Pairing a minibinder with a PepSY-like protein

An exposed β-strand poses a double chemical problem: its backbone needs hydrogen-bond partners, while the side chains around it mix greasy, polar and charged surfaces. A 75-residue minibinder meets that problem here on a beta-lactamase-inhibitor-like PepSY-like domain-containing protein from Bacillaceae. All structures and effects below come from modelling, and none has been checked in the laboratory.

Target: MRKVLLAFLLVGYPVIGCSNQEKHINYTSPSRQEVDDFISEHNIHPLTIEETEDVTILLLQNGIYYLSKNNESDKLVEDYVGWSENDDQKVNLGMSNTGMPHAHVIINDERLLDEAKEVKVEFHDGTTVIQPLDGKRGMILFYDKNKRDLTIHNELHLTIYNQDGTMIYEDNF

Starting binder: MEKISVEEYYKHKDNVSFNEFLPFFLKFGDLKIFIPKLKRPKDGFAVVLVIQGGKTEAYRFENLKAVNEFINSLL

In the starting model, the binder's first strand pairs with target L93 and M95, while its second helix lies against target V81 to S84. Each round mutates the working design, the best so far, and is judged against it. Mutations always refer to the binder.

What does L22E/F25V do in the first strand? The predicted effect is negative. The pose shifts, and position 22 loses its backbone hydrogen bonds to target S96 and T98. Valine keeps the backbone pairing with target M95 but, of phenylalanine's packing partners, retains only target F173. Either loss could matter.

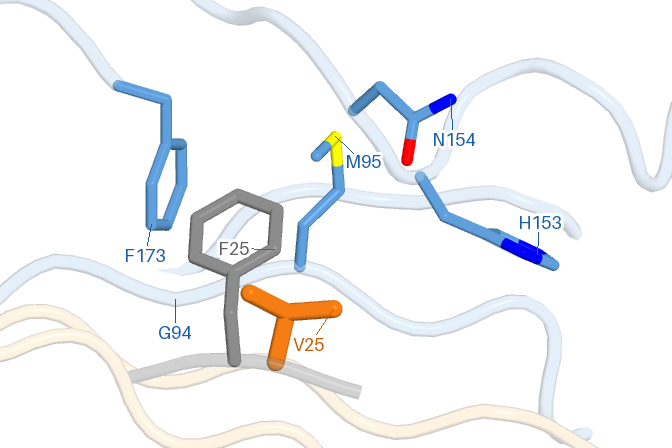
F25V near target M95, N154 and F173, with the old side chain gray, the new one orange and target residues blue. These views use one predicted model apiece and draw its polar contacts as dashes; only those that persist from model to model count as bonds in the text.

How does F24Y/N72S, in the first strand and second helix, fare? It is expected to enhance affinity and becomes the working design. In a shifted pose, tyrosine gives up backbone pairing with target M95 but packs against target I64, V81 and G94 to S96 and hydrogen-bonds to target H104. Serine adds a backbone hydrogen bond to target S84. Their contributions cannot be separated.

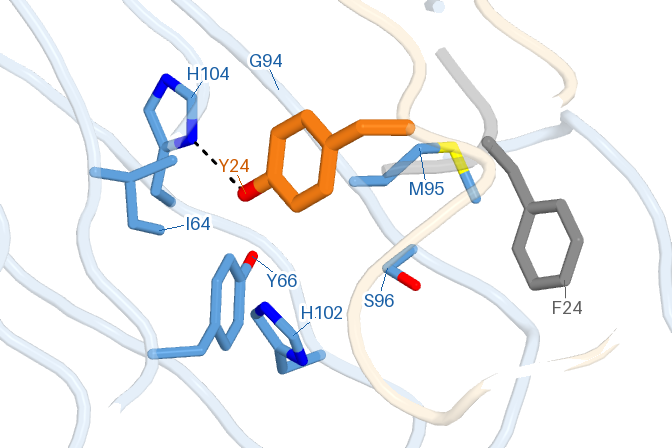
F24Y among target I64, M95, S96 and H104.

What follows from H12M/F28Y/G29T? The predicted effect is strongly negative, with no reliable binding pose. Previously, F28 on the first strand rested against target W83 and N92, while H12 and G29 only grazed the target. Crowding at the strand's end is possible, but no single mutation can be blamed.

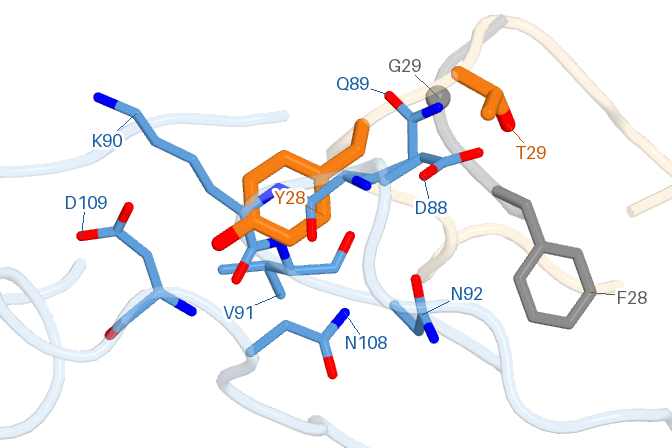
F28Y/G29T near target Q89 and N92, with the variant overlaid on the earlier pose.

Does K13R/F18E, in the first helix and following loop, matter? The predicted effect is neutral. The pose moves, neither new side chain holds a lasting contact, and position 18 leaves target P14, V15 and C18. That hydrophobic contact therefore seems dispensable.

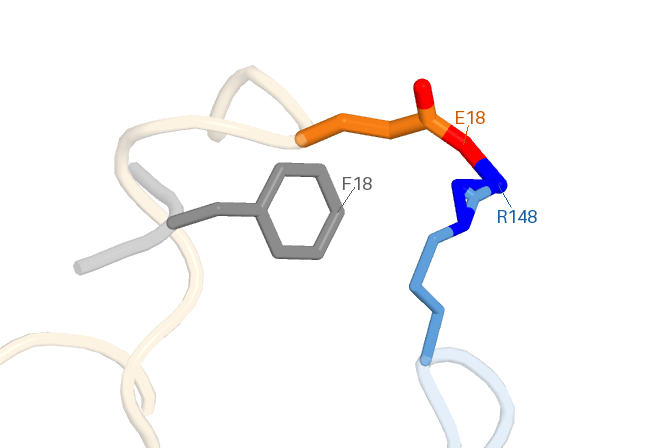
F18E near target R148, with the old binder overlaid on the new pose.

What about F18Y/Y24F/L75K? Expected affinity hardly moves. Position 24 loses its bond to target H104 but regains backbone pairing with target M95 as the pose shifts. Y18 meets target N97, while terminal K75 surrenders leucine's packing on target W83. Gains and losses may cancel.

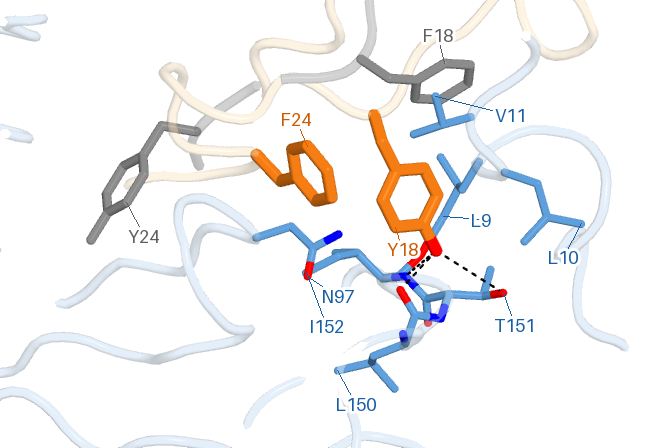
Y24F and F18Y near target N97, T151 and I152.

How does F18E/F25I compare? It is expected to reduce affinity. E18 again lacks a stable partner, while isoleucine keeps its backbone bond to target M95 but no longer packs against it. Since F18E was tolerated earlier, F25I is the likelier cause in this setting.

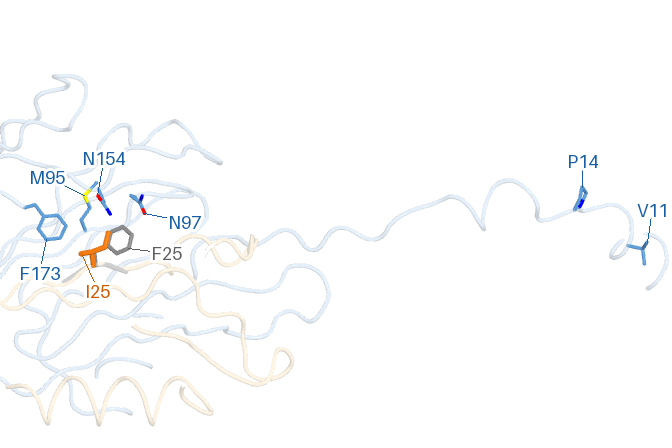
F25I beside target M95, N154 and F173.

What happens with Y9F/K27H/S72N? A large reduction in affinity is predicted, and the model finds no dependable pose. Y9, in the first helix, had touched target L10, and S72N restores a starting residue. K27 had paired with the backbone of target L93 and formed a salt bridge to target D171. Shorter, mostly uncharged histidine would struggle to keep that bridge, a plausible but unisolated cause.

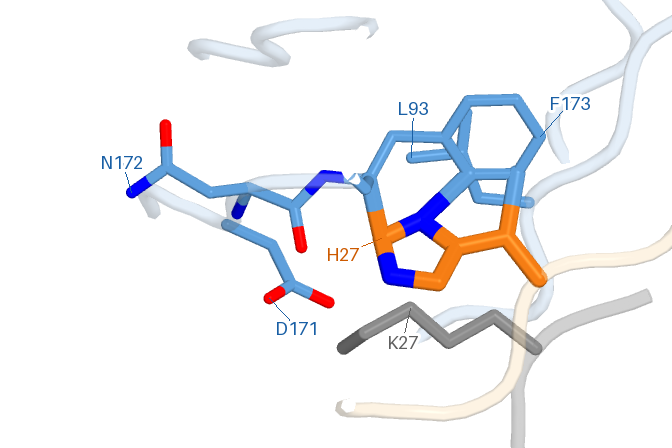
K27H near target L93, D171 and F173.

Where does F18E/P23M/Y24D lead? The predicted effect is positive, and this becomes the working design. Proline has no backbone NH to donate, whereas methionine does, and in the shifted pose its backbone bonds to target S96 and N97. Aspartate trades tyrosine's broad packing for hydrogen bonds to target Y66 and S96. E18 only brushes target T151, and binder K37 gains a salt bridge to target D79. Better polar pairing probably helps, though the credit is shared.

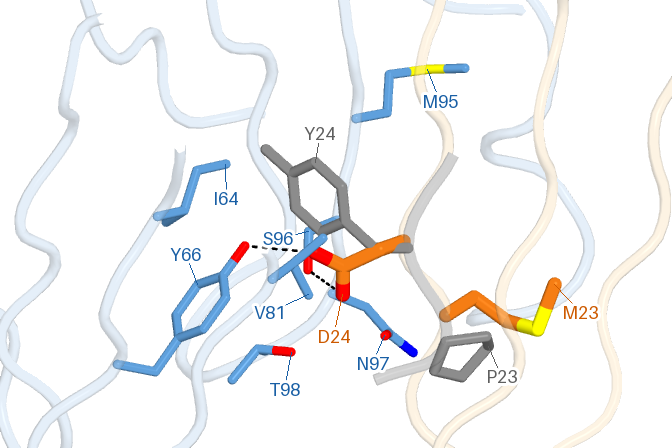
Y24D and P23M near target Y66, S96, N97 and T98.

What comes of F25K/F34W, on neighbouring strands? No appreciable change is predicted. Lysine keeps the backbone pairing with target M95, lays its hydrocarbon stem against target I152 and F173, and hydrogen-bonds to target N154. Tryptophan, despite its size, loses most of phenylalanine's contact with target N154 and F173. Position 25 apparently does not require a ring.

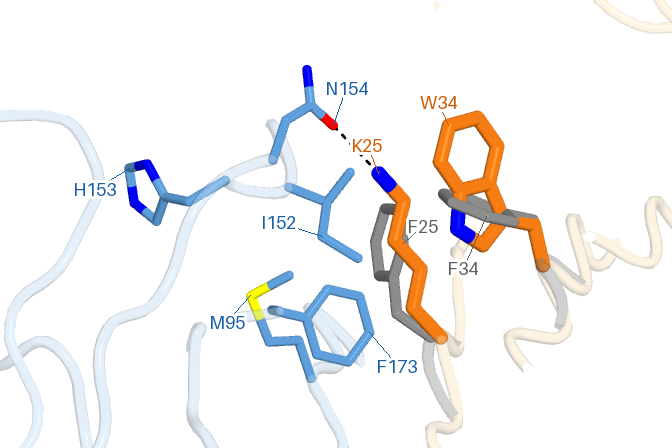
F25K and F34W near target I152, N154 and F173.

And F21M/F25I, both in the first strand? This pair is expected to enhance affinity and is carried forward. Position 21 just skims target N97 before and after. Isoleucine, a branched residue suited to strands, packs against target I152 and F173, while binder K32 gains a hydrogen bond to target N154. F25I accompanied a loss earlier, so its value may depend on the remodelled strand, or M21 may help in ways the contacts do not show.

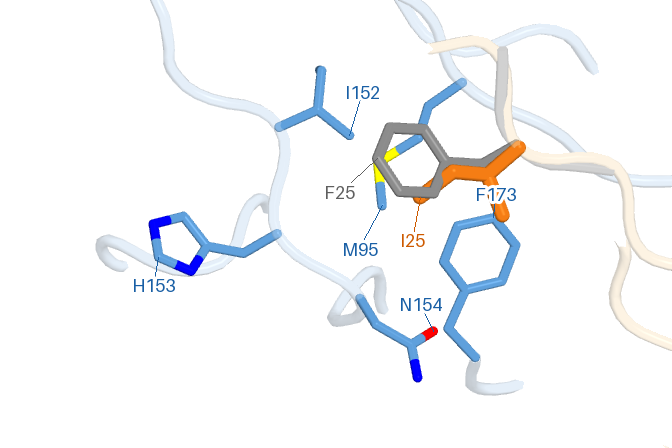
F25I beside target M95, I152 and F173.

What is the effect of M23K/F34I/K37R? Predicted affinity stays about level. K23 keeps the backbone bonds and adds hydrogen bonds to target I152 and N154. On the second strand, R37 retains the bridge to target D79 and adds packing on target Y66 and V81. However, I34 draws away from target N154, and binder K32 loses its bond there, perhaps offsetting the additions.

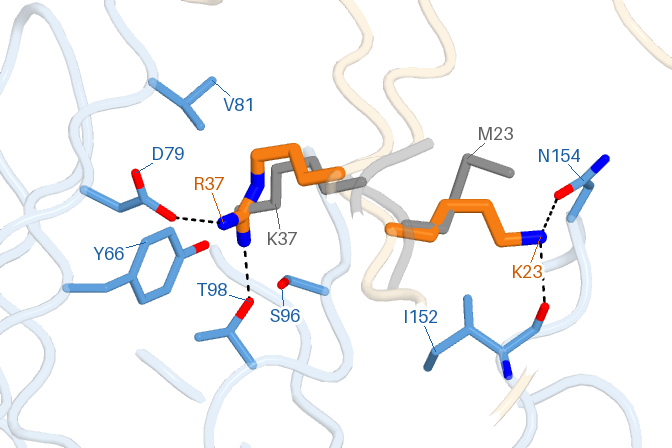
M23K and K37R near target Y66, D79, I152 and N154.

How does D24F/R40S turn out? The predicted effect is negative. Loop position 40 has no consistent contact either way. Phenylalanine packs against target Y66, V81 and S96 but cannot make aspartate's hydrogen bonds to target Y66, S96 and T98. Binder K32 and K37 also each lose a hydrogen bond.

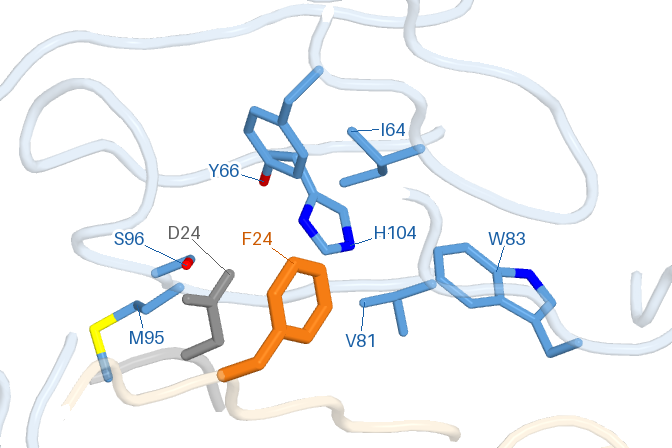
D24F among target Y66, V81 and S96.

What does I25L/I71D bring? It is expected to reduce affinity sharply. Leucine keeps isoleucine's contacts and adds packing on target M95. In the second helix, aspartate abandons packing on target W83 for a hydrogen bond to target S84, and the pose shifts. Replacing that hydrophobic contact with a charge is the likelier cause.

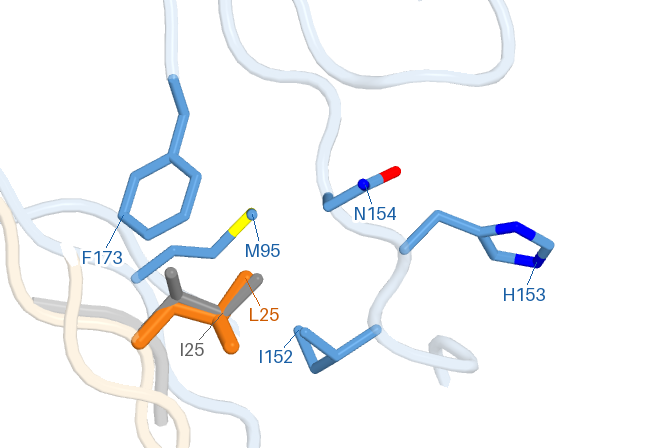
I25L near target M95, I152 and F173.

How does V16T/D24F perform? Again the predicted effect is negative. Loop position 16 makes no persistent contact before or after. In a shifted pose, F24 also reaches target I64 and H104, yet aspartate's hydrogen bonds are gone. Two losses sharing D24F suggest that those bonds outweigh aromatic packing in this arrangement.

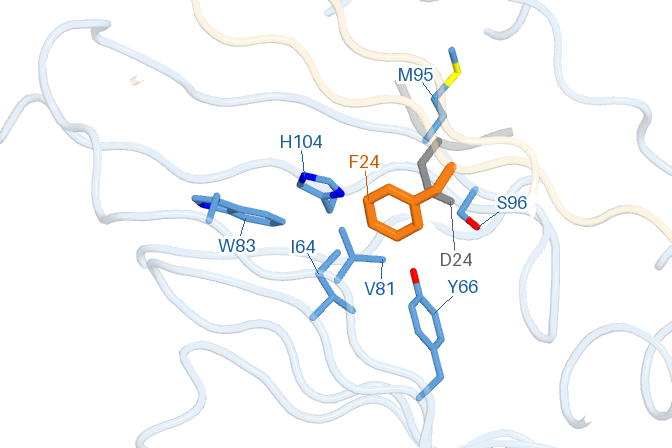
D24F among target I64, Y66, V81 and H104.

What results from E18Q/I71F/L75V? Reduced affinity is expected. Glutamine loses the hydrogen bond that E18 now makes to target T151. F71 forms a backbone bond to target S84, but neither it nor the shorter V75 packs against target W83. Hydrophobicity alone seems insufficient there, and shape probably matters too.

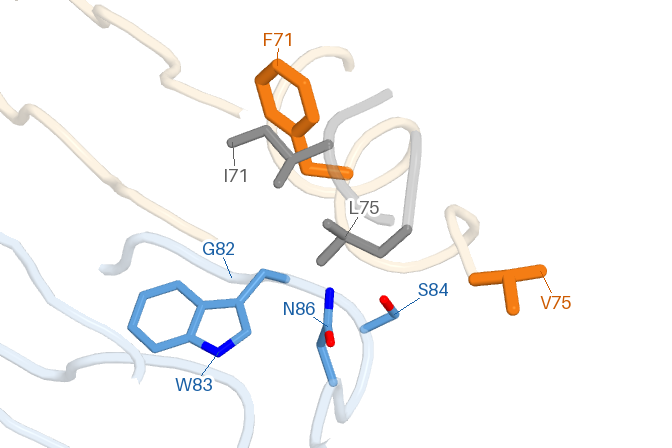
I71F and L75V near target W83, S84 and N86.

The best design overall carries F18E/F21M/P23M/F24D/F25I/N72S relative to the start. Its predicted improvement is large, and its interface is modelled with confidence.

Final binder: MEKISVEEYYKHKDNVSENEMLMDILKFGDLKIFIPKLKRPKDGFAVVLVIQGGKTEAYRFENLKAVNEFISSLL

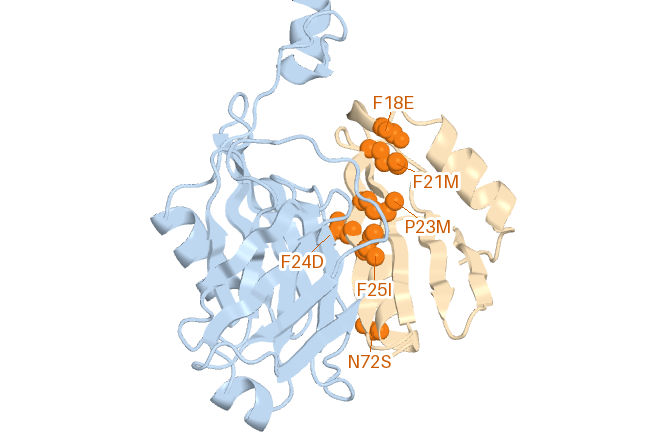
The final complex, with the target pale blue, the binder pale orange and side chains that differ from the start as orange spheres.

For this target, the predictions favor a binder strand whose backbone at 23, 25 and 27 pairs with target N97, M95 and L93. Position 23 suits a residue with a free NH, such as methionine or lysine. In this pose, 24 prefers aspartate, bonding to target Y66, S96 and T98. Position 25 suits a hydrocarbon surface against target I152 and F173, with isoleucine's merit depending on its surroundings. Positive charges at 27 and 37 meet target D171 and D79, while L26, F28, I71 and L75 cover target W83 and S72 bonds to target S84.

The models argue against phenylalanine in place of D24 and against charge or extra bulk at 71. They also suggest caution in altering K27 or F28, although all these warnings come from combined mutations.